Mutating a minibinder against a cyanobacterial DUF4189 protein

The target is a DUF4189 domain-containing protein from Cyanobacteriota, possibly just one domain of it.

Target sequence: MLQKLFSKWVVVTALTLPLFGSVHVAKAQNTYGATAYSPTSDATGISWDHATEKEALNAAVAACNQQSGGANDCEPLTSNSNNCGAIAVGKGGAGAGWGDDKAAAEAQALAGCSELEGGSCKIQLSACNN

Starting minibinder: MSEKIKELFKNKEKYKKLMGEIIEQKGKKYIVEVYKIDDDNKLITTKDKETGEEYMFLLRRKAGKIQLYLPQTDPEAFKVVLKVIKEVLK

Folding the sequences together gives this model.
């Protein structure tokens, strides 16, 4: 109980009260996710619940490269915050999307993928931020 | 990637402009511009004409596959990009 109260407040010791203007009550931070794609292998990667967009992008690329069979050419496609992300792959490439739930993110990913030539779009991954 | 796209946007006047149109989507008007970065990369920008908010997308071709970098933005701006992608890919 008490640890949760201390973790939500920047505990300014009485000795630091003169710095009142620099003390901030911590707010809920955005949580980030991302998707990544390998054009040579069609491998995909997804990440979620990262503290920054950069961390989310790097994690999605790393996950994608692990699935790429040694191609290691994965690049980020999307990032999203505080919601869900998805990635679809088809004959012409990849589409990704975001939304308030998995279905919405997947619909957006399919919409983008379907605009590419070749068709055959299929959702590969989806995940939601907490 | 988003840092790279922001840098391309800051320097967009250096590139050939392929498209400049106003597109309406669900009653909102978007100023859409497309810039050729190189043979494999095109920058797509959309600007909500009423609010001035701008959104940036990168269309990238690699190994015969198309990829669109699509950061979380206004869903209607995304649909505007989809309307122009087929023309941009031709």

Nothing here is measured in a lab: every structure and every outcome is a computer prediction.

Step 1 mutates the binder with M1I+L82F, which is predicted to weaken its interaction with the target. At the binder's N-terminus, isoleucine rests on the target's P76 just as methionine does. On the binder's second helix, L82 lies against the target's A111 and E115, and phenylalanine trades A111 for G112. The binder's I66 also loses its backbone hydrogen bond to the target's A94, so the bulkier ring may be nudging the two proteins out of register. We keep the starting design as the parent, the best design so far.

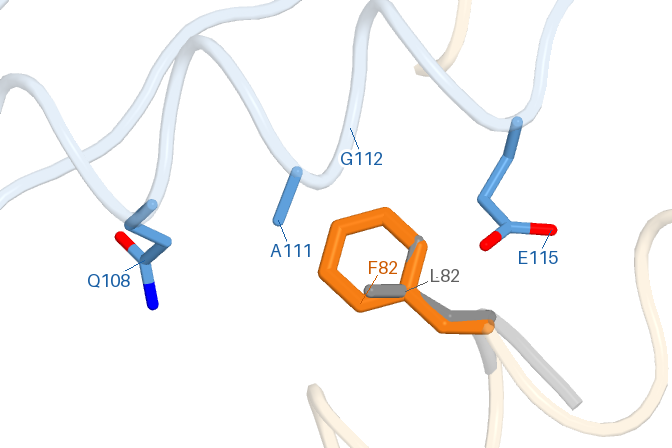
L82F beside the target's Q108, A111, G112 and E115, with the old side chain in gray, the new one in orange and target residues in blue. Throughout, dashed lines are the polar contacts of just the one model drawn; the text follows the consensus of the predictions, so the two can differ.

Step 2, L70F+P71I+Q72K, gives a worse predicted binder than the parent. F70, on the binder's fifth strand, keeps the backbone pairing with the target's L77 and adds contact with T78. Position 71 only grazes the target either way. The big change is in the loop at Q72, which lies against the target's N80 and W98 and hydrogen bonds to S79, S81 and N83. Lysine holds on to none of these, a likely source of the loss.

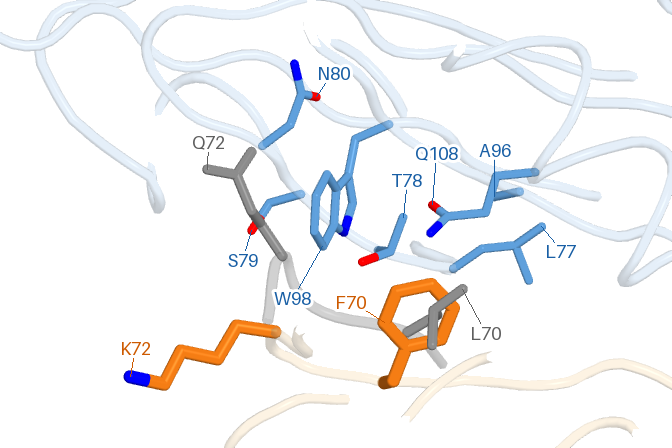
L70F and Q72K with the target's L77, T78, S79, N80, A96, W98 and Q108.

In step 3, I66V+Y69S makes for a better binder in the prediction. Both positions are on the fifth strand. Valine does what isoleucine does, pairing its backbone with the target's G92 and A94 and touching L116. Serine keeps tyrosine's contact with the target's L77 and adds a hydrogen bond to the P76 backbone. A small polar side chain may let the strand settle closer, though the two mutations share the credit. This is the new parent.

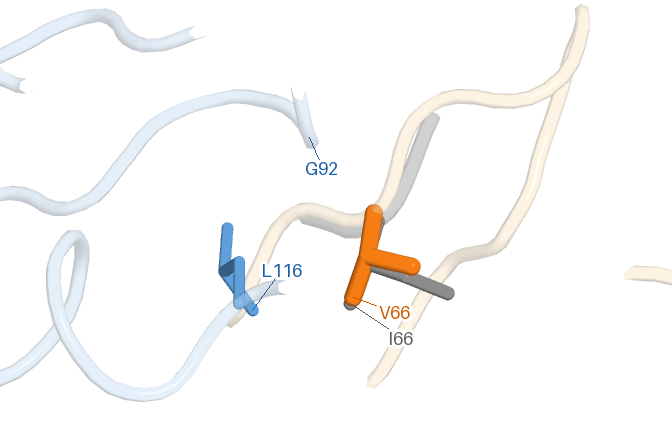
I66V with the target's G92 and L116.

With M1W+R60L+F78L in step 4, the complex is expected to form much less readily. W1 touches the same target residues as the parent's methionine: L57, P76 and L77. L78, on the second helix, stays against the target's Q108 and also reaches W98. But R60, on the fourth strand, forms a salt bridge with the target's E75, and uncharged leucine hardly reaches that glutamate. The missing charge pair is a plausible cause, though it isn't tested alone.

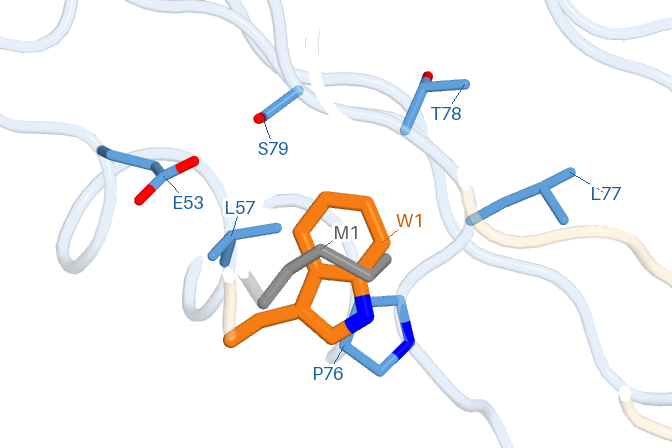
M1W with the target's E53, L57, P76, L77, T78 and S79.

The predicted binding call for step 5, Q67L, is a gain. On the fifth strand, glutamine and leucine both sit against the target's Y37 and L77. An aromatic ring and a leucine make a greasy patch, which probably suits a hydrocarbon side chain better than a polar amide. Nearby, the binder's K65 picks up a hydrogen bond to the target's Y37, while a few contacts elsewhere slip away. Q67L joins the parent.

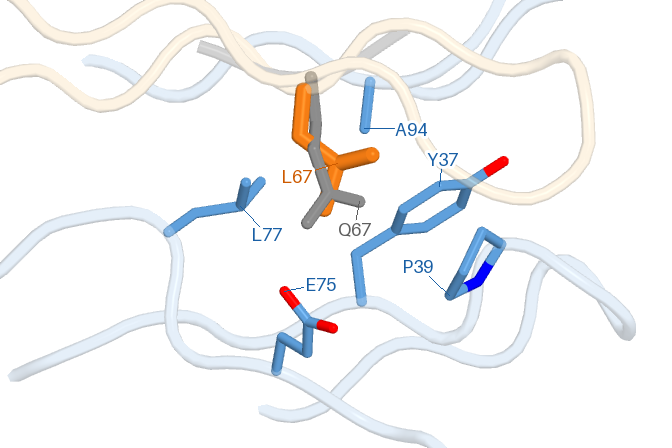
Q67L with the target's Y37, P39, E75, L77 and A94.

Step 6 is L67I+L82V, and it sharply weakens the modelled interaction. I67 still meets the target's Y37 and L77 and even adds P39. The shorter V82 keeps the target's E115 but no longer reaches A111. Both new residues branch right next to the backbone, which tends to be unfavorable in a helix and could change how position 67 fits its patch. The contacts alone don't explain so large a drop.

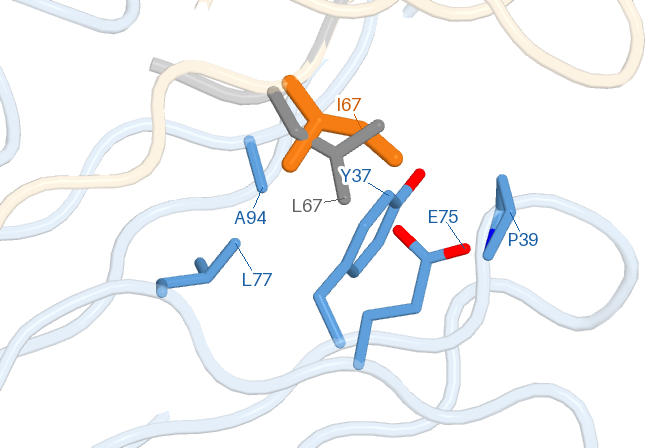
L67I with the target's Y37, P39, E75, L77 and A94.

The step 7 variant, K65W+L67I, is predicted to bind far worse than the parent. It has no reliable placement on the target, so we can only look at what it gives up. The binder's K65, on the fifth strand, forms a salt bridge with the target's D42, hydrogen bonds to Y37 and lies along P39 and G93. Tryptophan is uncharged and much bulkier. Still, L67I appears in this large drop and the previous one, so either mutation could be responsible.

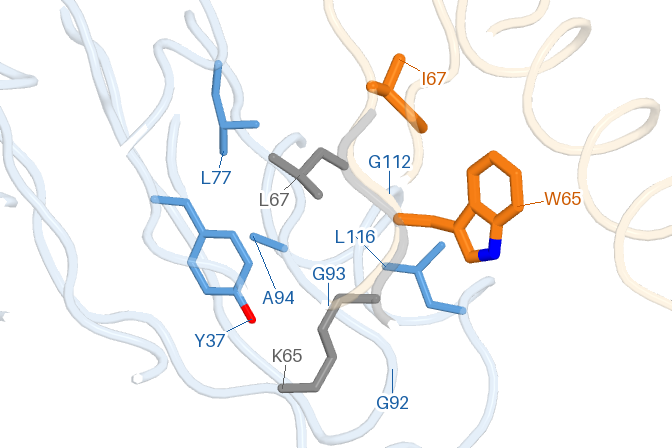
K65W and L67I laid onto the parent's pose, with the target's Y37, L77, G92, G93, A94, G112 and L116.

In step 8, S2L+L67F+L70R makes for better predicted binding. On the binder's first helix, L2 swaps serine's hydrogen bond to the target's E53 for hydrophobic contact with L57. F67 covers the target's Y37 and L77 and extends to P39. R70 keeps leucine's backbone hydrogen bond to the target's T78, pairs with the L77 backbone, and hydrogen bonds to Q108 and the backbone of A96, the sort of reach a long, polar-tipped side chain offers. Any of the three could be helping, and all go into the new parent.

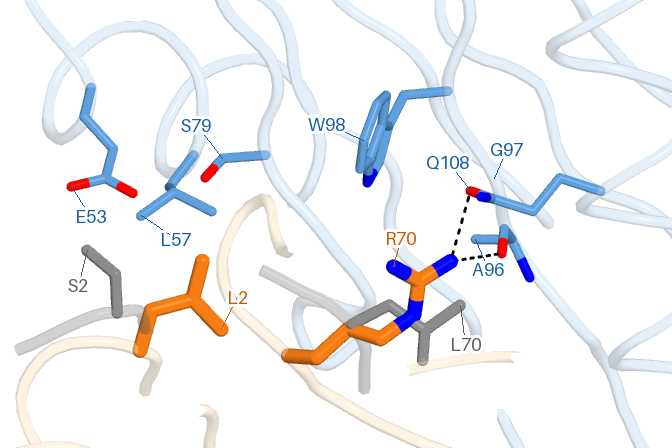
L70R and S2L with the target's E53, L57, S79, A96, G97, W98 and Q108.

After F67L+S69A+T73V in step 9, the complex should form less readily, according to the prediction. L67 loses the target's P39, though it touches E75. A69 still meets the target's L77, but without a hydroxyl it cannot hydrogen bond to the P76 backbone. In the loop, position 73 only brushes the target's W98 as either threonine or valine. The changes at 67 and 69 look the likelier causes, and the parent stays.

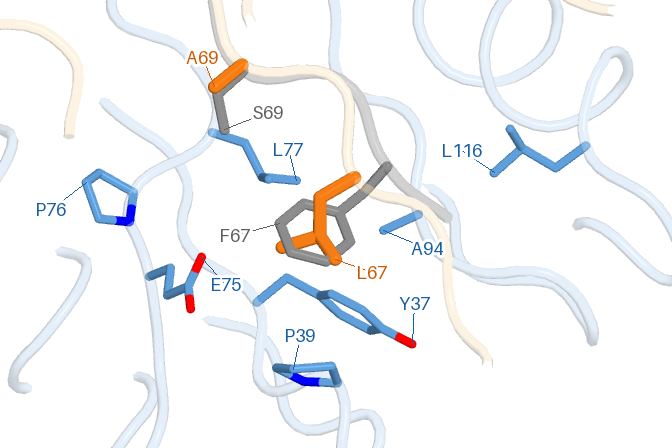
F67L and S69A with the target's Y37, P39, E75, P76, L77, A94 and L116.

For step 10, T73H alone, the computed call is a loss. Histidine makes real contact with the target's W98, which threonine only skims. Next door, however, the binder's Q72 loses its hydrogen bond to the target's N83. Fitting the ring in may disturb the loop, costing more than the added contact is worth.

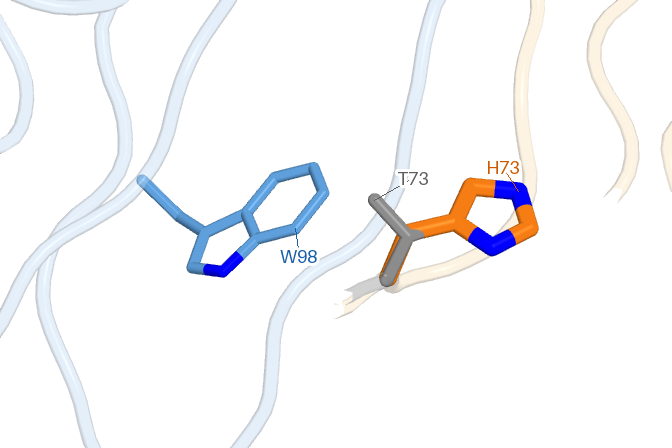
T73H with the target's W98.

Step 11 brings L2S+V66W+Q72P, which is expected to loosen the binder's hold on the target. S2 gives up the target's L57 and scarcely reaches E53. W66 keeps the backbone pairing with the target's G92 and A94 and the contact with L116, gaining no new partner for its size. P72 touches the target's S79 but drops glutamine's contacts with N80 and W98 and its hydrogen bonds to S81 and N83. As in step 2, replacing Q72 accompanies a loss.

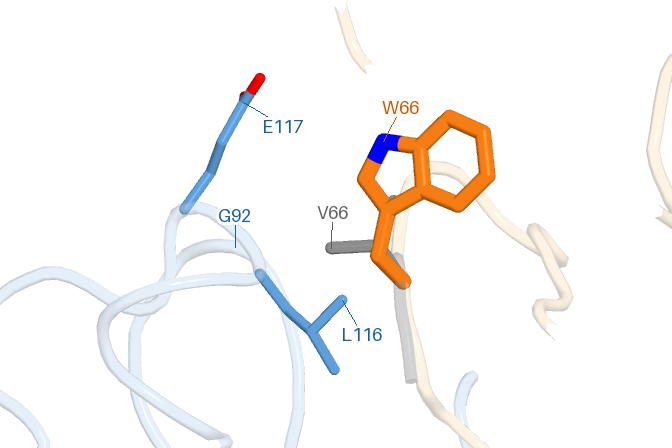
V66W with the target's G92, L116 and E117.

The F67L+R70Q variant of step 12 is a poorer predicted binder than the parent. L67 again falls short of the target's P39. Q70 keeps the backbone pairing with the target's L77 and leans on T78 and W98, but the hydrogen bonds to T78, A96 and Q108 are gone, perhaps because glutamine is too short to span the site. The binder's I85 and L89 also come away from the target's L116.

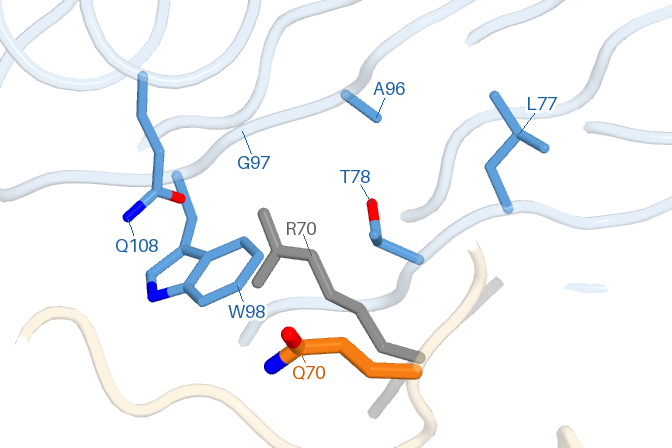
R70Q with the target's L77, T78, A96, G97, W98 and Q108.

In step 13, F67Q+S69Y makes for a much worse binder in the model. Both positions return to their starting residues. Q67 touches the same target residues as phenylalanine, Y37, P39 and L77, but brings a polar group to a hydrophobic patch. Y69 lies against the target's P76 and L77 without serine's hydrogen bond. The binder's R70 and Q72 lose their hydrogen bonds to the target's A96 and N83, suggesting that the strain spreads along the strand.

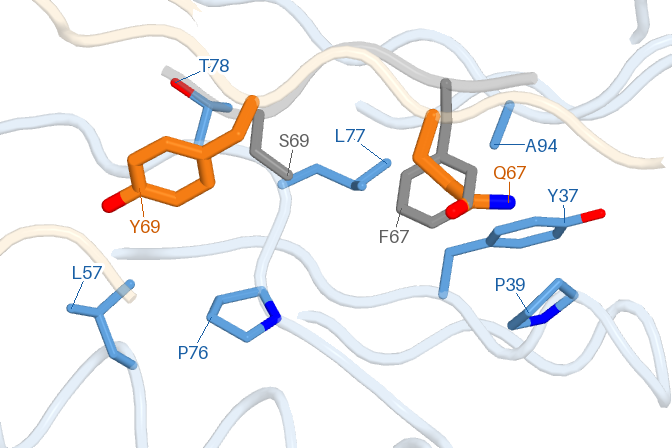
F67Q and S69Y with the target's Y37, P39, L57, P76, L77, T78 and A94.

Given T46V+F67L+T73H in step 14, the complex is predicted to form less readily. Position 46, on the third strand, stays essentially clear of the target, and H73 only grazes the target's W98 this time. L67 loses the target's P39, and the binder's V66 loses its backbone bond to the target's A94. New hydrogen bonds from the binder's K65 to the target's Y37 and P39 evidently don't compensate.

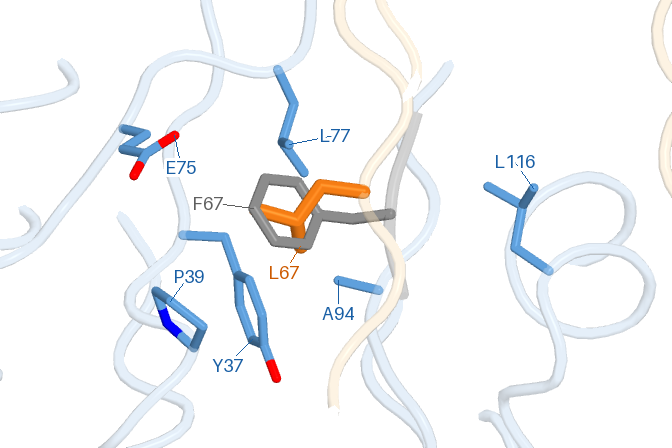
F67L with the target's Y37, P39, E75, L77, A94 and L116.

The predicted call for step 15, S69Y+L82H, is a large loss. Tyrosine again forfeits the hydrogen bond to the target's P76 backbone. L82 spans the target's A111, G112 and E115, while the more polar histidine keeps only G112. The binder's F78 and I85 lose the target's G112 and L116 too, so the second helix seems less well seated. With S69Y also present in step 13, histidine may not be the main cause.

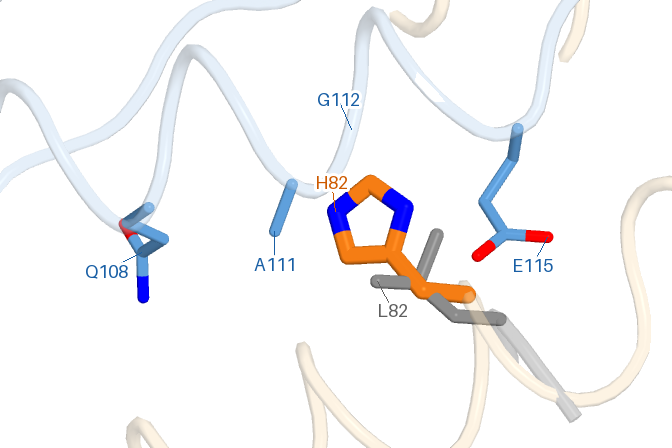
L82H with the target's Q108, A111, G112 and E115.

Step 16 is F67L by itself, and it weakens the predicted interaction. Leucine keeps the target's Y37 and L77 but not P39, and the binder's V66 loses its backbone bond to the target's A94. Leucine beats glutamine in step 5, yet the broader ring seems to fill this patch better still. F67L could therefore account for the losses in steps 9, 12 and 14, which leaves the other mutations there hard to judge.

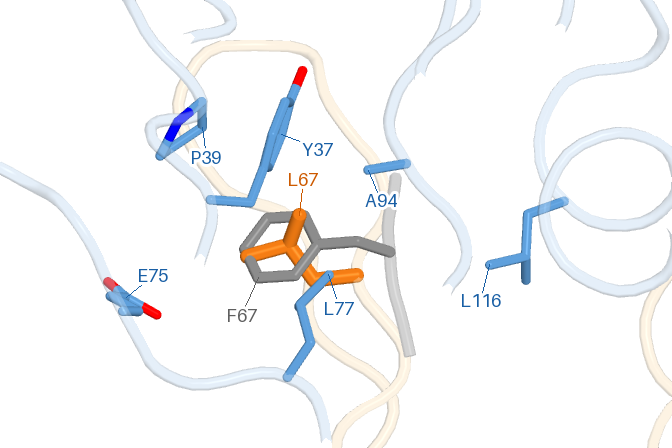
F67L with the target's Y37, P39, E75, L77, A94 and L116.

The best design is the one from step 8, carrying S2L+I66V+Q67F+Y69S+L70R relative to the start. It is predicted to bind far better than the starting design, and its interface is modelled with confidence.

Final minibinder: MLEKIKELFKNKEKYKKLMGEIIEQKGKKYIVEVYKIDDDNKLITTKDKETGEEYMFLLRRKAGKVFLSRPQTDPEAFKVVLKVIKEVLK

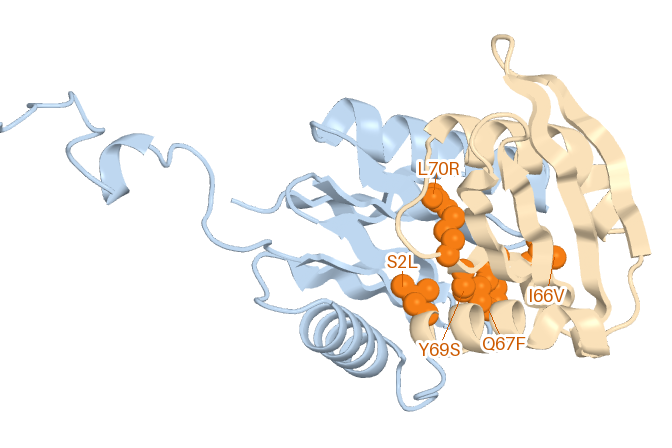
The final complex, with the target in pale blue, the binder in pale orange and side chains that differ from the start as orange spheres.

The predictions favor a binder whose fifth strand pairs its backbone with the target, at G92 and A94 through binder position 66 and at L77 through position 70. The firmest preference is at 67, facing the target's Y37, P39 and L77, where phenylalanine beats leucine and leucine beats glutamine. With less certainty, since they arrive alongside other mutations, they favor a small hydrogen bond donor at 69 for the target's P76 backbone, arginine at 70 to reach the target's A96 and Q108, valine at 66, and leucine at 2 against the target's L57.

Around that strand, the favored design keeps the binder's R60, K62 and K65 positively charged opposite the target's E75 and D42. It keeps Q72 for hydrogen bonds to the target's S81 and N83, and lays hydrophobic F78, L82, I85 and L89 along the target's helix from Q108 to L116. Histidine at 73 is disfavored on its own. Tyrosine at 69, isoleucine at 67, and the replacements tried for R60, K65, Q72 and L82 also look best avoided, though those predicted losses all come from combined mutations.